Student: The target is small ribosomal subunit protein bS20.

Target sequence: MANHKSAEKRHRQSKIRNARNTHIRSTMRSYVKKLRLAIADGDVETAKSLLEKTVPYIDKAATKGVIHKATASRKIGRLTKLVSQAEAAK

Starting binder: SIEAFVREFIEELHDDSGSLEDKVEFLRSFLRFIARFFPDARDALRRLAERVESVESDDELEAIVDEAQRVLAAATGDKEVEQAFSSFFEALLD

Computed backbone of the complex, before any changes:
Amino acid sequence: MANHKSAEKRHRQSKIRNARNTHIRSTMRSYVKKLRLAIADGDVETAKSLLEKTVPYIDKAATKGVIHKATASRKIGRLTKLVSQAEAAK
Amino acid sequence: SIEAFVREFIEELHDDSGSLEDKVEFLRSFLRFIARFFPDARDALRRLAERVESVESDDELEAIVDEAQRVLAAATGDKEVEQAFSSFFEALLD
């Protein structure tokens, strides 16, 4: 039982980290969902505006370690391409 | 093109959790996008997109997918477009 306080500290820090990661992931998903809806409806101006907010947040998620940097780069590239394709389809 | 858009949409689907909530959102977005390009099917596809918002089970989702496939098969005459749609539905239900 000598490590009881260390175990409690690790558990508490894991709980705080999990809550932060959940919030970051949820916020990122919300931005991406709104962006997909704007793309689907052909609202290119809204989609461009949302992309400008979404890209920095995906980068933030990667910086905080919520997603890998390679995953973030692929996601940004795909979302940028989807907006461009929606604009061309207009 | 529609095929290129569908391929990018499938890749976004693969990055997500695969939860029912995510599948519902993807299917709704897909149907609304495709409806813009198929005027004869537009009303049917938009009604399906509205129904998907109330889906509470994988069985209900699959039923909407089955109907969407029938509507799109009747509306498209392009095999490459039809194959792209089938790929999306396969990825969605996977």
């Amino acid at each position: 039982m000598a490590n009881h306080k260390s175990a409690e500290k690790r558990h508490r820090q894991s709980k705080i980290r999990n809550a932060r990661n959940t919030h970051i992931r949820s916020t990122m998903r919300s931005y991406v969902k709104k962006l997909r809806l704007a793309i689907a409806d052909g609202d290119v101006e809204t989609a461009k505006s949302l992309l400008e907010k979404t890209v920095p947040y995906i980068d933030k998620a990667a910086t905080k370690g919520v997603i890998h940097k390679a995953t973030a780069s692929r996601k940004i590239g795909r979302l940028t391409k989807l907006v461009s394709q929606a604009e061309a389809a207009k | 093109s529609i095929e290129a858009f569908v391929r990018e949409f499938i890749e976004e689907l693969h990055d997500d959790s695969g939860s029912l909530e995510d599948k519902v959102e993807f299917l709704r977005s897909f149907l609304r996008f495709i409806a813009r390009f198929f005027p004869d099917a537009r009303d049917a596809l938009r009604r399906l997109a509205e129904r998907v918002e109330s889906v509470e089970s994988d069985d209900e989702l699959e039923a909407i997918v089955d109907e969407a496939q029938r509507v799109l098969a009747a509306a498209t005459g392009d095999k490459e477009v039809e194959q792209a749609f089938s790929s999306f539905f396969e990825a969605l239900l996977d």

Tutor: Every structure and binding outcome here comes from computation, not measurement.

Student: After mutating the binder's Glu12 to Tyr, Asp15 to Trp, Ser17 to Glu and Arg32 to Asn, does it bind more or less avidly?

Tutor: Far less avidly, the predictions say. In the parent sequence, Glu12 on helix 1 forms salt bridges with the target's Arg36, Lys75 and Arg78. Asp15 also pairs with target Arg78, and Arg32 with target Asp41, while Ser17 hardly participates. Neutralising those charges probably matters, though the mutant has no reliable pose to inspect.

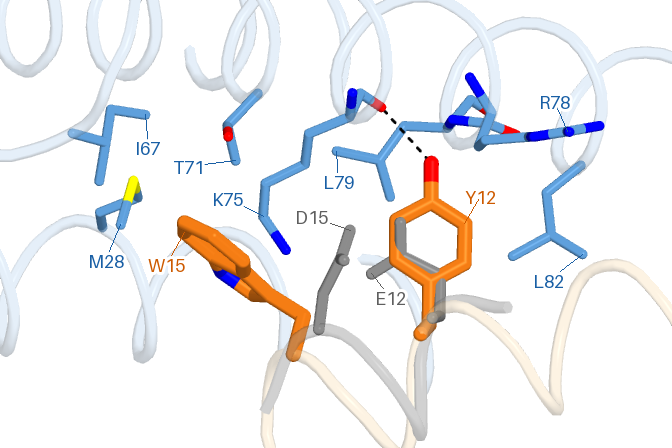
Glu12 to Tyr and Asp15 to Trp near target Lys75, Arg78 and Leu79, with old side chains gray, new ones orange and target residues blue. In every panel, a dashed line is a polar contact in that particular model; the text follows the consensus of the predictions, so the two can differ.

Student: How would you rate Glu12 to Gln alone?

Tutor: Most likely harmful to predicted binding. Gln has nearly the same shape as Glu but no charge, which suggests that this basic patch of the target needs an acidic partner.

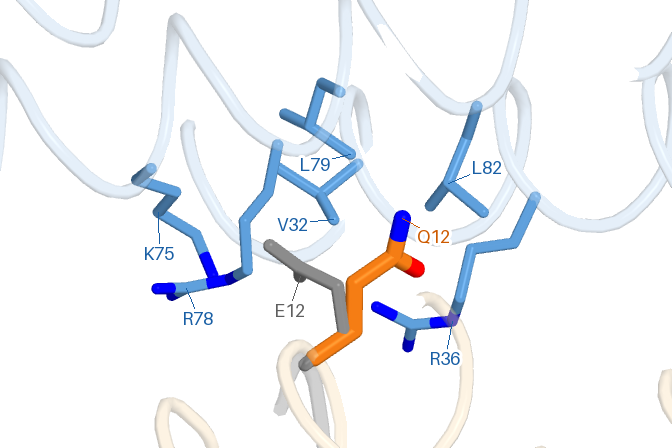
Glu12 to Gln, laid onto the parent's pose, near target Arg36, Lys75 and Arg78.

Student: Any binding benefit from Glu11 to Asn, Glu25 to Asp and Phe33 to Ile?

Tutor: None, the set is a predicted liability. Glu11 lies against target Arg78. On helix 2, Glu25 touches target Lys33 and pairs with target Arg36, while Phe33 covers target Ala40. All the replacements are smaller, but without a dependable model I can't tell which costs anything.

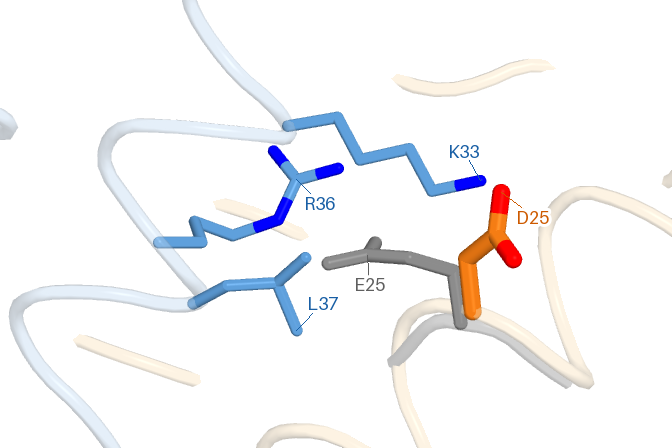
Glu25 to Asp, laid onto the parent's pose, near target Lys33, Arg36 and Leu37.

Student: Should I expect Phe9 to Ile, Glu12 to Arg, Arg28 to Asn and Arg32 to Lys to boost binding?

Tutor: No, expect a steep decline. Arg12 would put a positive charge among the target's basic side chains, so repulsion is plausible. Phe9's contact with target Arg36, Arg28's glancing one with target Leu37 and Arg32's salt bridge could also suffer.

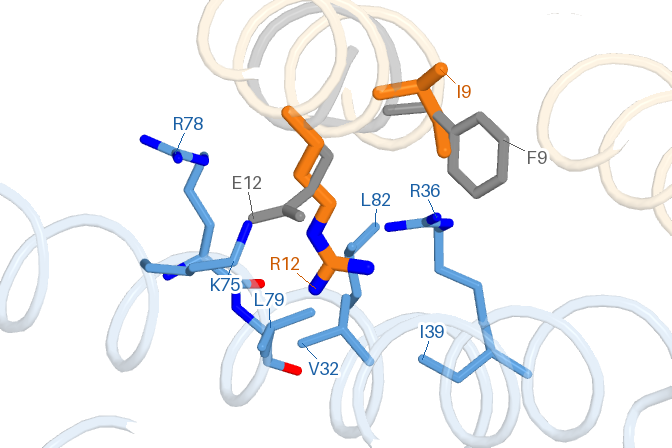
Glu12 to Arg and Phe9 to Ile, laid onto the parent's pose, near target Arg36, Ile39, Lys75 and Arg78.

Student: Is Glu25 to Tyr favourable or unfavourable for binding?

Tutor: Unfavourable, by prediction. A bulky neutral ring replaces an acid beside the target's Lys33 and Arg36. Either the bulk or the missing charge could be responsible, and the mutant's placement is too uncertain to say.

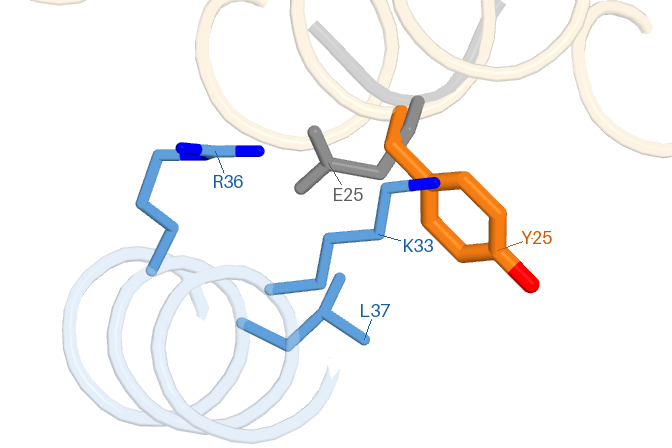
Glu25 to Tyr near target Lys33, Arg36 and Leu37.

Student: Would Ala4 to Val, Phe5 to Thr and Glu12 to Gln help or hurt?

Tutor: They are predicted to hurt badly. Gln12 is already costly alone, and the larger drop suggests the others add to it. Thr5 would offer less nonpolar surface than Phe to the target's Ile39 and Leu82, while Ala4 only grazes target Gln85.

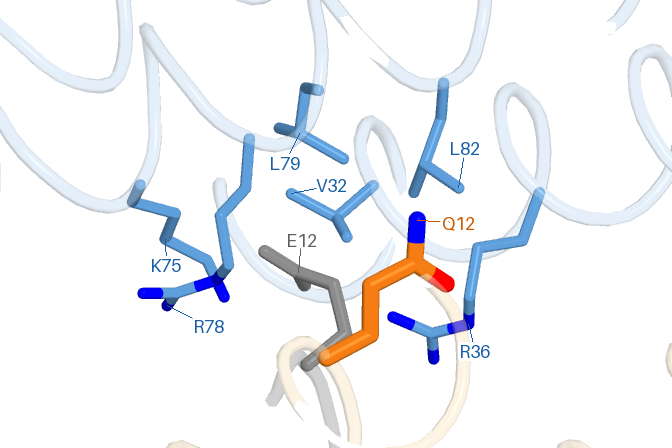
Glu12 to Gln, laid onto the parent's pose, near target Arg36, Lys75, Arg78 and Leu79.

Student: With Phe5 to Leu, Glu12 to Asp and Ser29 to Ala, is binding more or less avid?

Tutor: Less avid, as modelled. Asp12 keeps the charge but is shorter, so it may not reach all of Glu's partners. That remains a guess, since position 5 also loses its ring and Ser29, which skims target Arg36, Leu37 and Ala40, loses its hydroxyl.

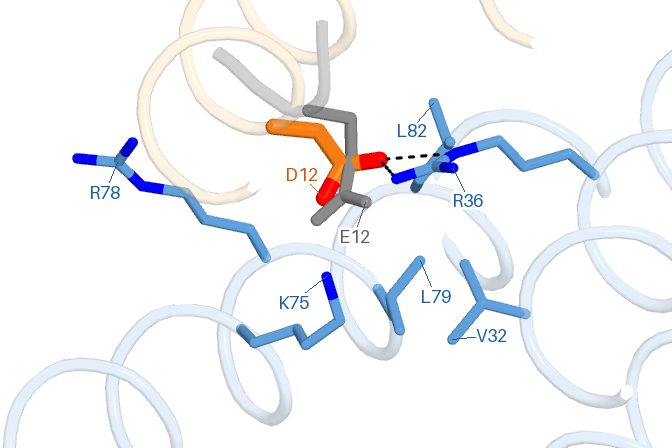
Glu12 to Asp near target Arg36, Lys75 and Arg78.

Student: Rate Asp16 to Glu, Glu25 to Asn and Phe37 to Tyr.

Tutor: Very harmful, on the computed evidence. Asp16, in the loop after helix 1, pairs with the target's Arg29 and Arg36, and Phe37 rests on target Ala89. The mutations lengthen the loop's acid, neutralise position 25 and add a hydroxyl to the ring. No trustworthy pose emerges to separate their effects.

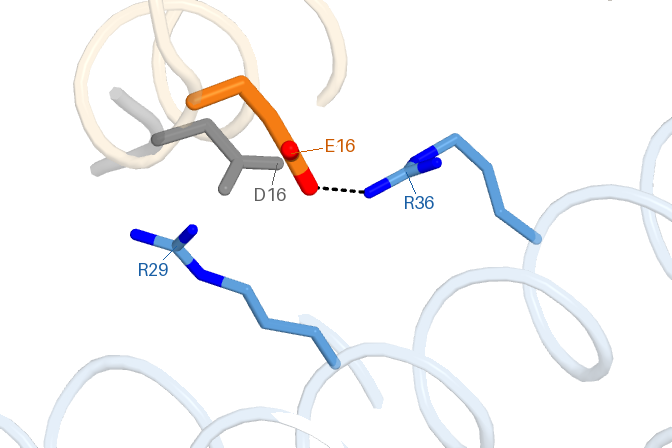
Asp16 to Glu near target Arg29 and Arg36.

Student: Any benefit from Glu25 to Asp by itself?

Tutor: Yes, a predicted benefit, and this becomes the parent sequence. Asp25 still touches target Lys33 but gives up the salt bridge with target Arg36. Binder Glu12 also leaves target Leu79, and binder Arg28 approaches the like-charged Lys33, so the contacts don't explain the gain. It does suggest that Asp25 isn't what harms the earlier mutant containing it.

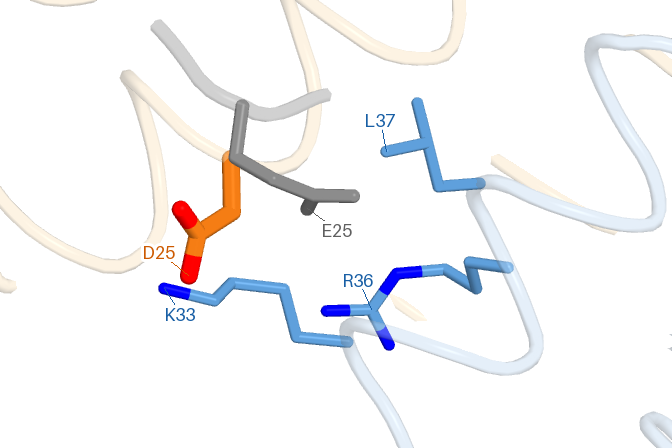
Glu25 to Asp near target Lys33, Arg36 and Leu37.

Student: Should I expect a boost from Phe5 to Leu, Phe9 to Leu and Glu11 to Arg?

Tutor: No, expect a large decline. In this parent, both rings meet target Leu82, and Phe5 also reaches target Ile39, Gln85 and Ala86. Leucines may fill that space less well, and Arg11 would put a positive charge beside target Arg78.

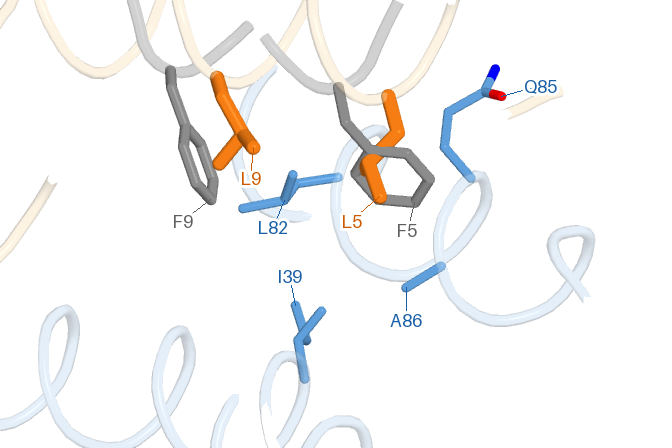
Phe5 to Leu and Phe9 to Leu near target Ile39, Leu82, Gln85 and Ala86.

Student: Is Glu8 to Tyr favourable or unfavourable?

Tutor: Favourable in the prediction, so it carries forward. Glu8 touches target Leu82 and pairs with target Lys81. Tyr8 instead lies against the target's Arg36, Arg78, Leu79 and Leu82, where a ring suits both leucines and the flat faces of arginines. That broader packing seems to outweigh losing the Lys81 pairing, the salt bridges from binder Glu12 and Asp16 to target Arg36, and binder Phe9's contact with Leu82.

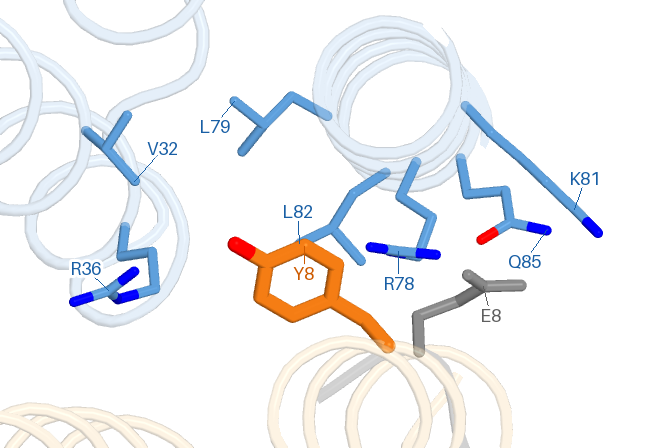
Glu8 to Tyr near target Arg36, Arg78, Leu79, Lys81 and Leu82.

Student: Would Glu12 to Asp, Arg32 to Tyr and the binder's Arg36 to Asn help or hurt?

Tutor: Hurt considerably, the model suggests. Glu12 here pairs with the target's Lys75 and Arg78, while both binder arginines meet target Asp41, Arg32 through a salt bridge. Shortening the acid and removing those positive charges may weaken both sites.

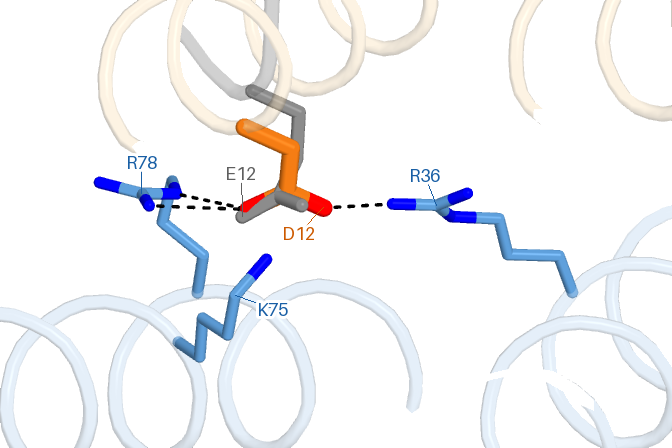
Glu12 to Asp near target Arg36, Lys75 and Arg78.

Student: After Ile2 to Pro, Ser29 to Ala and Asp59 to Gly, is binding more or less avid?

Tutor: More avid, by prediction, giving a new parent sequence. Positions 2 and 59 make no lasting target contact before or after, and Ala29 skims the same residues as Ser. Binder Tyr8 gains a hydrogen bond to target Arg36, perhaps through a small shift in fit, but no single mutation can take the credit.

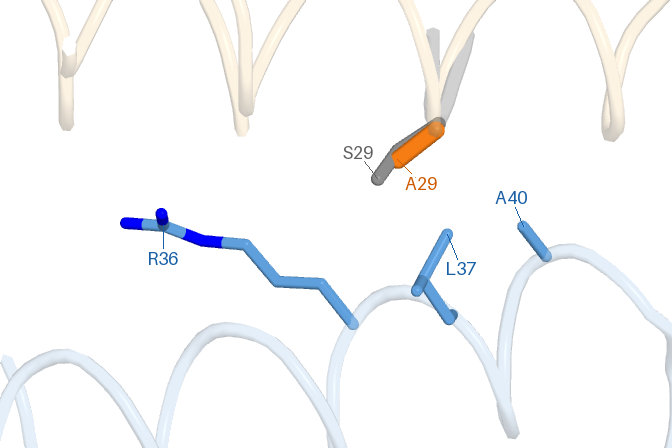
Ser29 to Ala near target Arg36, Leu37 and Ala40.

Student: Rate Phe5 to Tyr, Asp16 to Asn, Phe26 to Met and Phe33 to Ala.

Tutor: Beneficial, as computed, and all are kept. Tyr5 stays against the target's Ile39 and Leu82, loses Ala40, and hydrogen bonds to the Ile39 backbone. Asp16, by now paired with target Lys75, swaps that salt bridge for a hydrogen bond as Asn. Met26 touches target Arg36 more lightly than Phe, Ala33 still meets target Ala40, and binder Asp15 gains contact with target Thr71. Which change matters is unresolved.

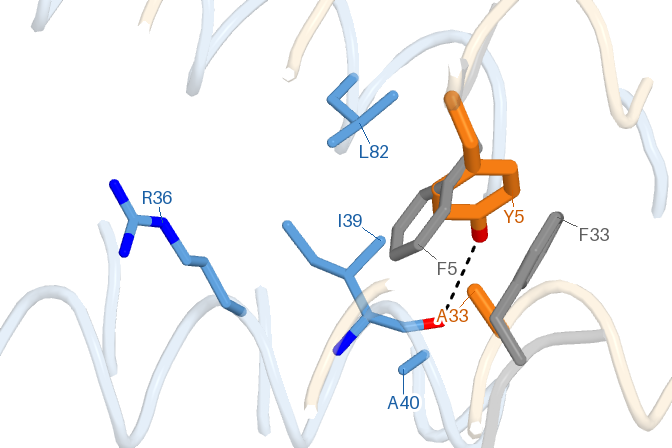
Phe5 to Tyr and Phe33 to Ala near target Arg36, Ile39, Ala40 and Leu82.

Student: Any benefit from Tyr5 to Leu?

Tutor: No predicted benefit and no real harm, so Tyr stays. Leu5 loses the hydrogen bond and packing at target Ile39 and only brushes target Leu82. Binder Glu21 also loses its salt bridge with target Arg29. Tyr5's contacts apparently matter less than they look.

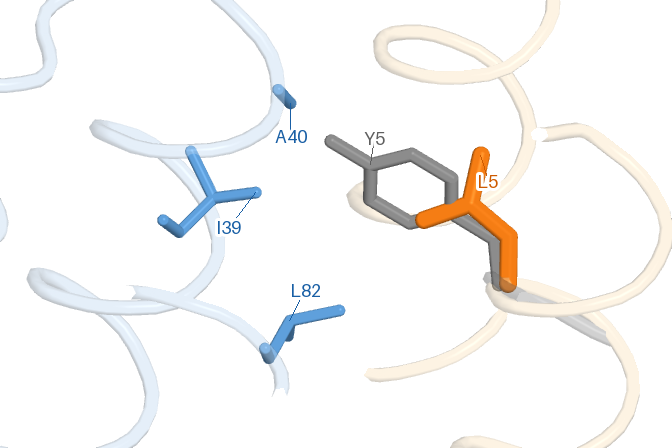
Tyr5 to Leu near target Ile39, Ala40 and Leu82.

Student: Should I expect Glu21 to Ala to boost binding?

Tutor: No, expect little change, and Glu stays. Its packing and salt bridge with target Arg29 give way to a hydrogen bond from the binder's backbone to that arginine. The nearby binder acids Asp22 and Asp25 may make Glu21's charge dispensable.

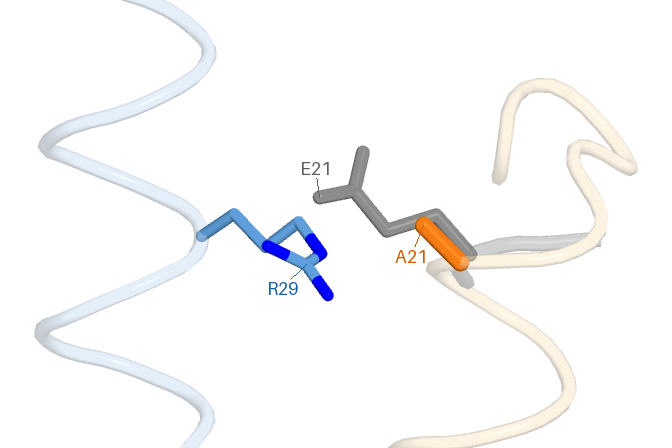
Glu21 to Ala near target Arg29.

Student: Are Tyr8 to Ser, Glu12 to Asp, Met26 to Phe and Ala33 to His favourable or unfavourable together?

Tutor: Strongly unfavourable, in the prediction. Ser is too small to reproduce Tyr8's packing, and Asp shortens Glu12, which in this parent again pairs with target Arg36 as well as Lys75 and Arg78. Those are the likeliest causes, though the mutant also puts rings beside target Arg36 and Ala40, and its pose is uncertain.

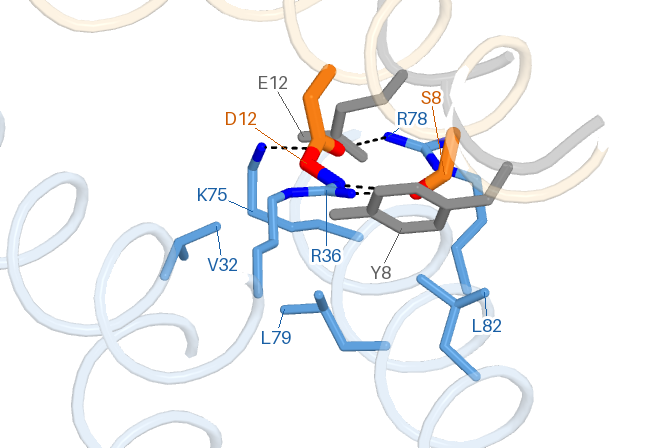
Tyr8 to Ser and Glu12 to Asp near target Arg36, Lys75, Arg78, Leu79 and Leu82.

Student: Would Glu3 to Asn, Tyr5 to Leu and Glu21 to Ala help or hurt?

Tutor: They are predicted to hurt greatly. The binder adopts a different pose, with Leu5 and Ala21 making no stable target contact. Asn3, at a previously unengaged position, hydrogen bonds to the backbone of target Ala40. Leu5 and Ala21 are each tolerated alone, so either their losses compound or Asn3 encourages a poorer arrangement.

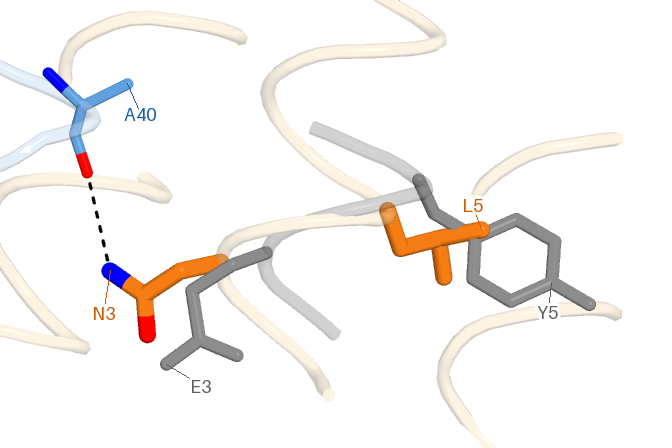
Tyr5 to Leu and Glu3 to Asn near target Ala40, with the parent laid onto the mutant's pose.

Student: Which sequence comes out best overall?

Tutor: The standing parent sequence, predicted to bind far better than the start: SPEAYVRYFIEELHDNSGSLEDKVDMLRAFLRAIARFFPDARDALRRLAERVESVESDGELEAIVDEAQRVLAAATGDKEVEQAFSSFFEALLD

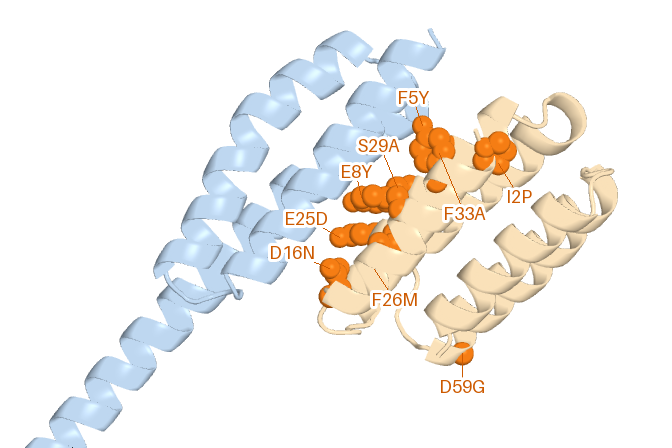
The final complex, with the target pale blue, the binder pale orange and side chains that differ from the start as orange spheres.

Student: What does this target want from a binder?

Tutor: The predictions favour acids facing its basic surface, with an aromatic ring alongside. The clearest cases are binder Glu12, among the target's Arg36, Lys75 and Arg78, and binder Tyr8, against its Arg36, Arg78, Leu79 and Leu82. Position 25 does best with a short acid, which in the final model pairs with target Arg29, as Glu21 and Asp22 do.

Binder Asp15 pairs with target Arg74 and Arg78, and binder Arg32 with target Asp41, though neither is tested alone. Tyr5 against target Ile39 and Leu82, and alanines at 29 and 33 facing target Ala40, complete the nonpolar side.

The predictions argue against neutralising Glu12 or putting Tyr at 25. Less certainly, since these changes come in groups, they discourage shortening Glu12, placing Arg at 11 or 12, shrinking Tyr8, and giving up Tyr5 and Glu21 together.